# Substitutions in a minibinder against HPr

The target is the bacterial phosphocarrier protein HPr.

Target sequence: MSNVAPSAQAVLNICNQRGLHARASAKFVKLASEFESEIQVTRDGVTVDARSIMGLLMLGAGIGCGVEVKAEGPDAAEAVAALTDLVARRFDEDQ

Starting binder sequence: SLTEAENLAIFEEYERRVAAAAKRVFAAGYDLNAKEEEMAPEHLAYMRLVESGEEFVKAYKRFQQ

A model of the two together, with the target as the first chain:
């Protein structure tokens, strides 16, 4: 068995109308901050910290965009699953 | 138009301010889905700070054309 930290990743497809705008980014950061794992988000070759509001806003991910989330640490699988669910629920937005 | 160094300084200061506000708001347990008219003042101020970052990013990207 490897001694490297657990890791997980997924491509999350943005499906809320406004995409990764200010309020959605705030919710993403809040959820990411509940985990111990390092979490990075990548779009079009640009990688940002999942806990950076400015970073997430800079990705400019709109509806229909995929973003790759990678987590490394003791709760990596749980982090990716939670973020996947938040995005699938459209950040709890009506549209 | 701002230089890249000036933009970096603004980004770093914004990140510092928003992280400090987020720490207080997250610890308080406010519902981020709450309507603006129901938000406590500290929660609303945080959301306004986040929104100002979105406006800055829009302006920054416009000048990168």
């Amino acid at each position: 068995m490897s001694n490297v930290a657990p890791s997980a990743q997924a491509v999350l497809n943005i499906c809320n109308q406004r995409g990764l705008h200010a309020r959605a980014s705030a919710k993403f950061v809040k959820l990411a901050s509940e985990f111990e794992s390092e979490i990075q988000v990548t779009r079009d070759g640009v990688t940002v910290d999942a806990r950076s509001i400015m970073g997430l806003l800079m990705l400019g991910a709109g509806i229909g965009c995929g973003v790759e989330v990678k987590a490394e640490g003791p709760d990596a699988a749980e982090a990716v699953a939670a973020l996947t669910d938040l995005v699938a629920r459209r950040f709890d937005e009506d549209q | 138009s701002l230089t890249e160094a000036e933009n970096l300084a603004i980004f770093e200061e914004y990140e510092r301010r928003v992280a400090a506000a987020a720490k207080r708001v997250f610890a308080a347990g406010y519902d981020l889905n709450a309507k603006e008219e129901e938000m406590a003042p500290e929660h609303l101020a945080y959301m306004r700070l986040v929104e100002s970052g979105e406006e800055f990013v829009k302006a920054y990207k416009r000048f990168q054309q």

All structures here are predicted, and each binding outcome is computed from them rather than measured.

## Round 1: E54F

Q: What happens when Glu54, in the binder's second helix, becomes phenylalanine?

A: The predicted effect is negative, so the starting design remains the reference, the best design so far. Both side chains lie against target His21, Ala22 and Leu57, but only glutamate hydrogen-bonds to the Ala22 backbone. Losing that bond probably explains the decline.

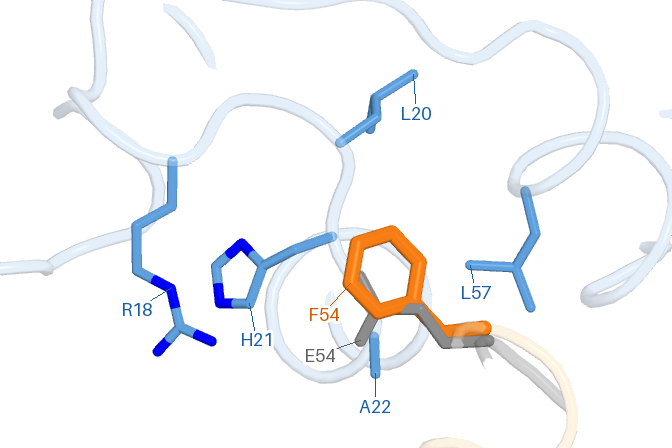
E54F, with the old side chain gray, the new one orange and target residues, including His21, Ala22 and Leu57, blue. These views use one predicted model apiece and draw its polar contacts as dashes; the text goes by what most predictions agree on, which may be fewer bonds.

## Round 2: F26L and M47S

Q: How does the binder fare with leucine for Phe26 and serine for Met47?

A: The pair has a strongly negative predicted effect. In the reference, Phe26 covers target Val29 and Lys30, while Met47 meets target Arg23. The variant cannot be placed reliably on HPr. Smaller side chains may sacrifice packing, but neither substitution can be blamed alone.

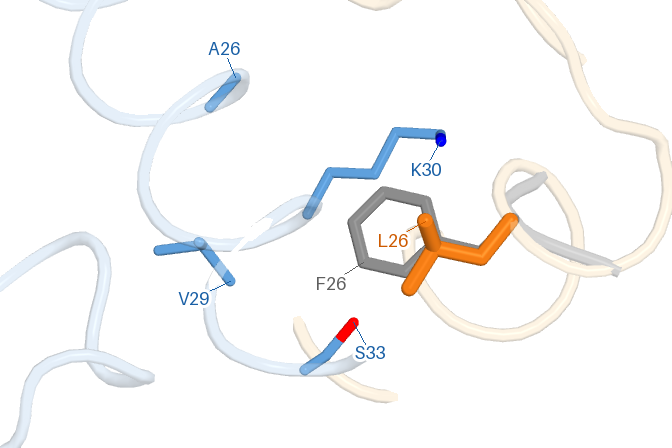
F26L, overlaid on the reference pose, near target Val29 and Lys30.

## Round 3: Y14W

Q: What if tryptophan replaces Tyr14 in the binder's first helix?

A: The effect is predicted to be negative. Either ring touches target Ile53 and Met54. Although contacts appear elsewhere, binder Glu15 loses its packing and backbone hydrogen bond with target Met54, suggesting that the bulkier ring disturbs its neighbor.

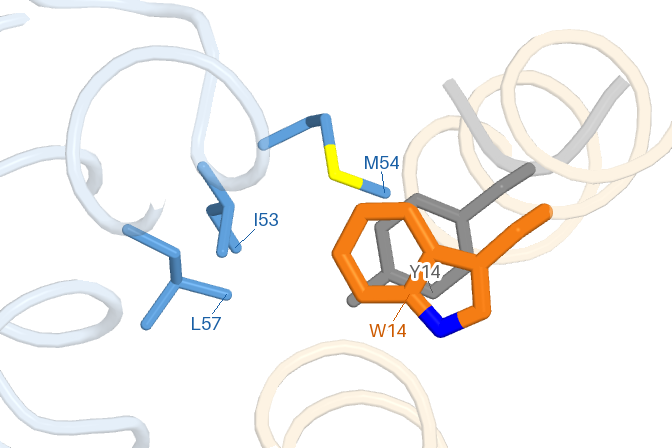
Y14W beside target Ile53, Met54 and Leu57.

## Round 4: E15H

Q: What does histidine do in place of binder Glu15?

A: Its predicted effect is negative. Glutamate hydrogen-bonds to target Ser52 and the Met54 backbone, whereas histidine merely rests against Ser52. Binder Tyr14 also leaves target Ile53. A carboxylate probably better suits these donors at the start of a target helix.

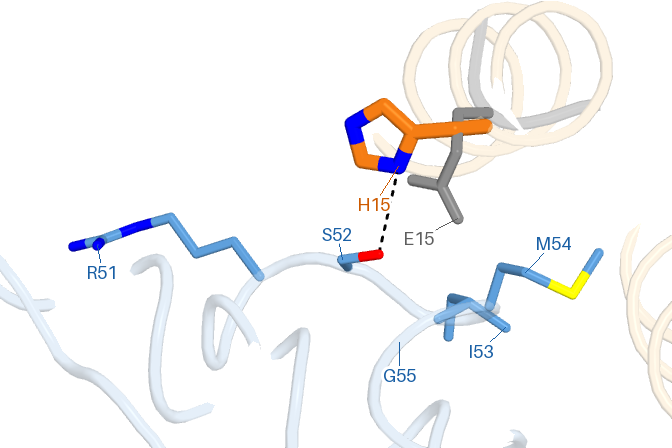
E15H near target Ser52, Ile53 and Met54.

## Round 5: K61L

Q: What follows when Lys61, late in the binder's second helix, becomes leucine?

A: The predicted effect is strongly positive, and this variant becomes the reference. Leucine keeps lysine's contact with target Met58 but gives up the hydrogen bond to its backbone. A nonpolar side chain plausibly suits methionine better than a charged one.

Elsewhere, binder Phe11 reaches target Met58, binder Tyr46 meets target Ile53, and the backbone of binder Ala34 bonds to target Arg23. Binder Tyr14 loses target Ile53, and binder Glu15 loses its bond to the target Met54 backbone, so those interactions appear dispensable.

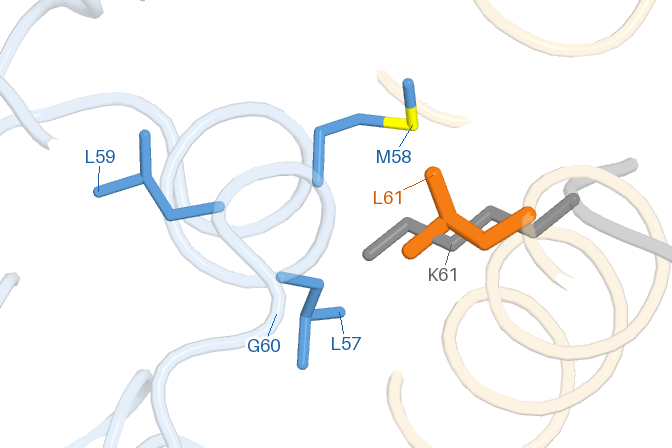
K61L alongside target Leu57, Met58 and Gly60.

## Round 6: E54S

Q: How does serine compare with the binder's Glu54?

A: It has a strongly negative predicted effect. Serine retains only target Leu57, losing His21, Ala22 and the backbone hydrogen bond. Although polar, it seems too short to span the gap.

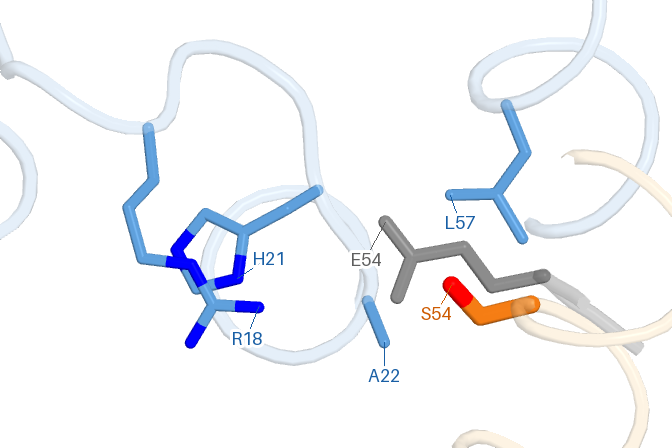
E54S with target His21, Ala22 and Leu57.

## Round 7: F63S

Q: What comes of exchanging Phe63, near the binder's C-terminus, for serine?

A: The predicted effect is positive, and F63S joins K61L in the reference. Neither side chain touches HPr consistently, so the contacts do not explain the gain.

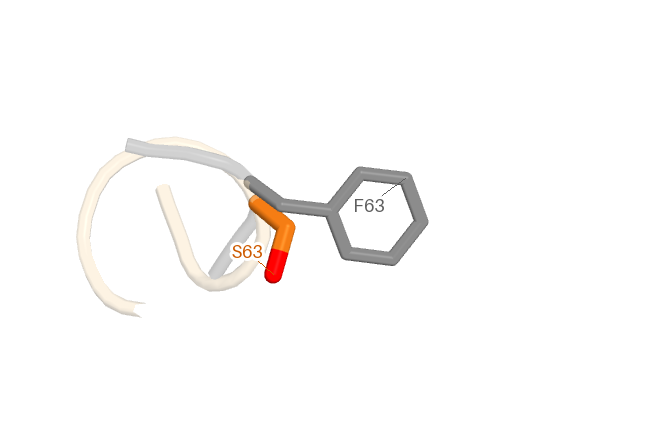
F63S, with no target residue close enough to draw.

## Round 8: E15G and E54R

Q: What if binder Glu15 becomes glycine and Glu54 becomes arginine?

A: Together their predicted effect is strongly negative. The glutamates had hydrogen-bonded to target Ser52 and the Ala22 backbone, respectively, and the variant has no dependable binding arrangement. Glycine can loosen a helix and arginine reverses the charge, so either or both could be responsible.

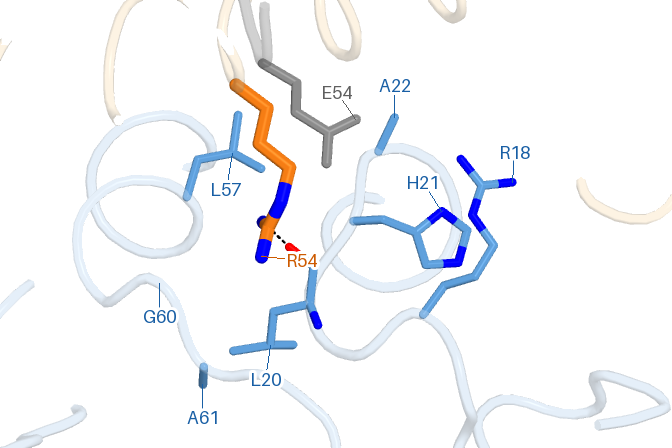
E54R near target Arg18, His21, Ala22 and Leu57.

## Round 9: V18I and V57I

Q: What results from putting isoleucine at both binder Val18 and Val57?

A: The predicted effect is neutral, and the reference keeps its valines. Position 18 still touches target Ile53, and position 57 target Leu57 and Met58. Both now reach target Met54, while binder Tyr46 loses target Ile53. The extra bulk seems to fit without net benefit.

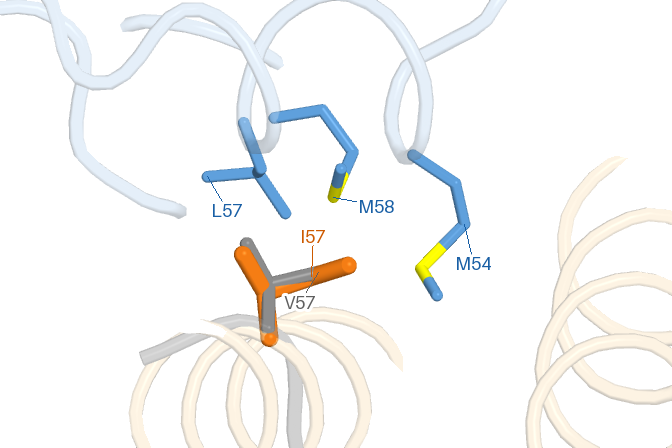
V57I beside target Met54, Leu57 and Met58.

## Round 10: M47L and E54I

Q: How does the binder respond to leucine for Met47 and isoleucine for Glu54?

A: A strongly negative effect is predicted. Met47 had lain against target Arg23 and Ala26, and Glu54 against target His21, Ala22 and Leu57. The variant's placement is too uncertain to assign contacts. Isoleucine's side chain cannot hydrogen-bond, making it a suspect, though this round does not separate the substitutions.

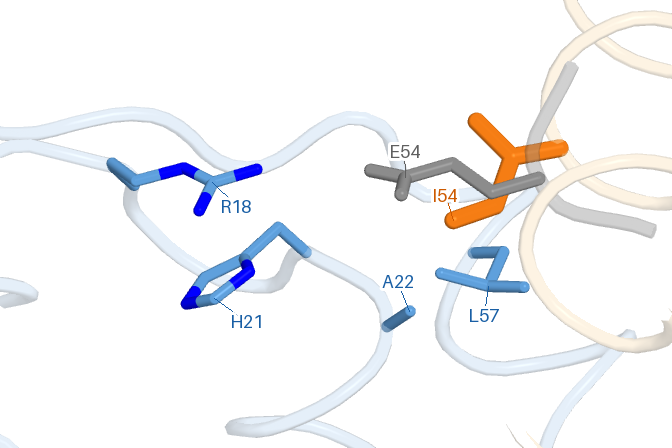
E54I with target Arg18, His21, Ala22 and Leu57.

## Round 11: Y14F

Q: What happens when binder Tyr14 becomes phenylalanine?

A: The predicted effect is negligible, so tyrosine stays. Both rings contact target Met54, suggesting that the hydroxyl contributes little. Binder Leu61 loses target Met58 at no evident cost.

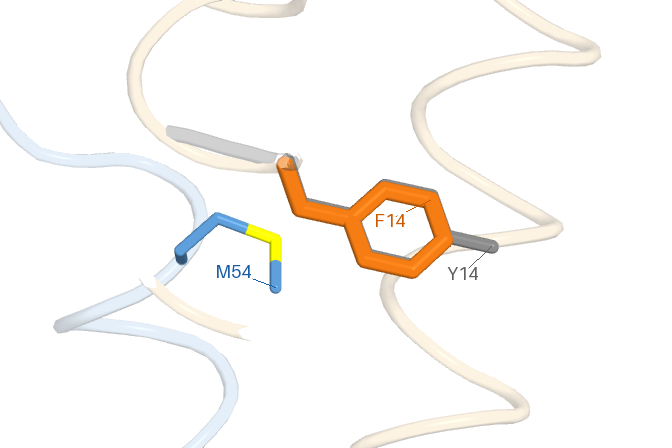
Y14F next to target Met54.

## Round 12: Y60R

Q: How does arginine fare in place of binder Tyr60?

A: This substitution's predicted effect is negative. Tyrosine leans on target Met58, whereas arginine finds no lasting partner. Binder Val57 also loses target Leu57, and binder Leu61 loses target Met58. The ring probably helps hold this nonpolar cluster together.

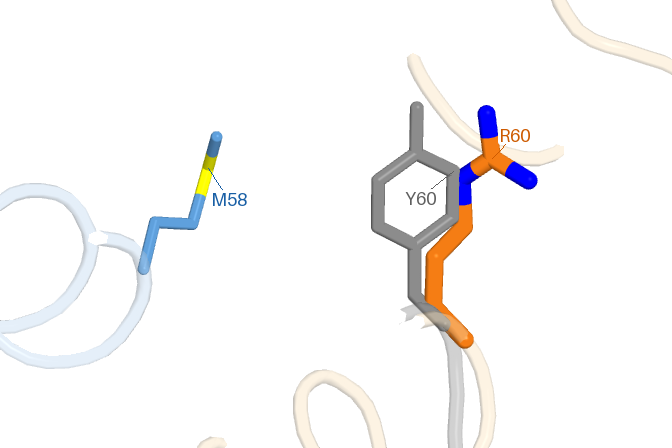
Y60R near target Met58.

## Round 13: F11L and E54F

Q: What if binder Phe11 becomes leucine while Glu54 becomes phenylalanine?

A: The predicted effect is strongly negative. Phe11 spans target Met54 and Met58, but leucine only grazes Met54. Phe54 again keeps the packing without the bond to target Ala22. The drop exceeds that of round 1, hinting at a cost from F11L, although the reference has changed too.

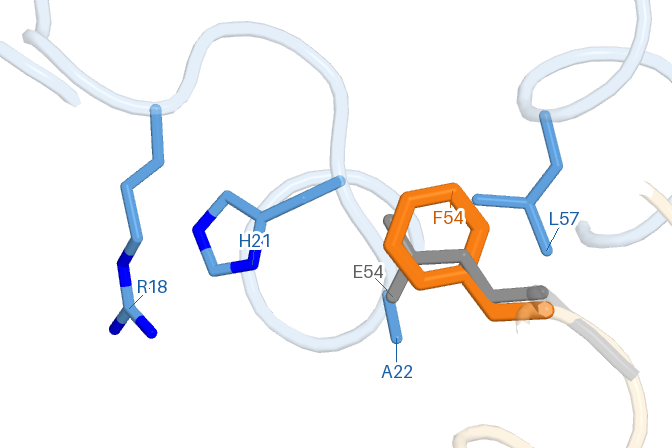
E54F beside target Arg18, His21, Ala22 and Leu57.

## Round 14: L61I

Q: How does isoleucine compare with binder Leu61?

A: Its predicted effect is neutral, and leucine is retained. Isoleucine only brushes target Met58, where leucine sits more snugly. Replacing lysine with something nonpolar may therefore matter more than the exact fit.

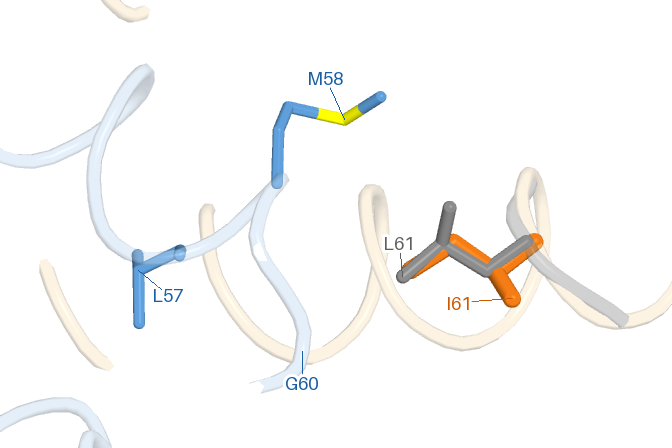
L61I with target Leu57, Met58 and Gly60.

## Round 15: E12K and Y46F

Q: What do lysine for binder Glu12 and phenylalanine for Tyr46 do together?

A: They have a positive predicted effect, and both enter the reference. Position 12 has no persistent target contact before or after. Either ring at 46 meets target Ala26 and Ile53, and binder Val18 now reaches target Met54. Shedding the hydroxyl may suit this nonpolar patch, but the charge reversal could also contribute.

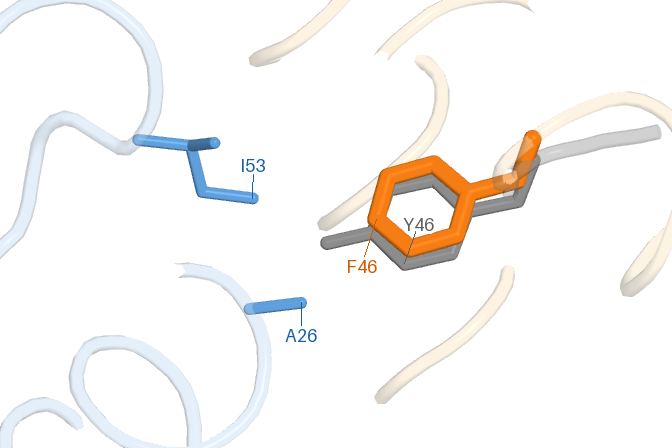
Y46F beside target Ala26 and Ile53.

## Round 16: M47L

Q: What does leucine for binder Met47 do on its own?

A: The predicted effect is neutral, so methionine remains. Leucine keeps target Arg23 but loses Ala22, and binder Glu54 also stops packing against that alanine. This tolerance points to E54I as the likelier cause of the decline in round 10.

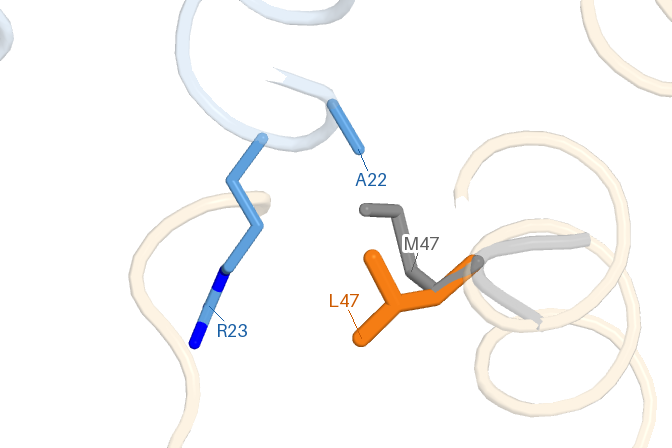
M47L near target Ala22 and Arg23.

## The resulting design

The best design carries E12K, Y46F, K61L and F63S. Their combined predicted effect relative to the start is strongly positive, and the interface is modelled with confidence.

Final binder sequence: SLTEAENLAIFKEYERRVAAAAKRVFAAGYDLNAKEEEMAPEHLAFMRLVESGEEFVKAYLRSQQ

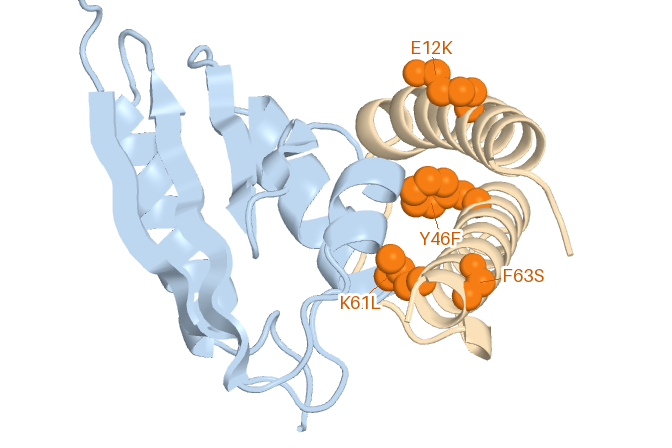
The final complex, with HPr pale blue, the binder pale orange and side chains that differ from the start as orange spheres.

## What HPr wants from a binder

The predictions favor a nonpolar face over target Ile53, Met54, Leu57 and Met58. The binder supplies it through aromatic rings at 11, 14, 46 and 60 and aliphatic side chains at 18, 57 and 61. Methionine or leucine serves at binder position 47, beside target Arg23.

They also favor two binder glutamates: Glu54, bonded to the target Ala22 backbone, and Glu15, bonded to target Ser52. Every variant replacing either fares worse. Binder Phe26, Leu32 and Asn33 extend the interface over target Lys27, Val29 and Lys30, though none is tested alone. Away from the contacts, serine is preferred to phenylalanine at binder position 63.

The predictions argue against lysine at binder position 61, arginine at 60, tryptophan at 14, and shrinking 26 and 47 together.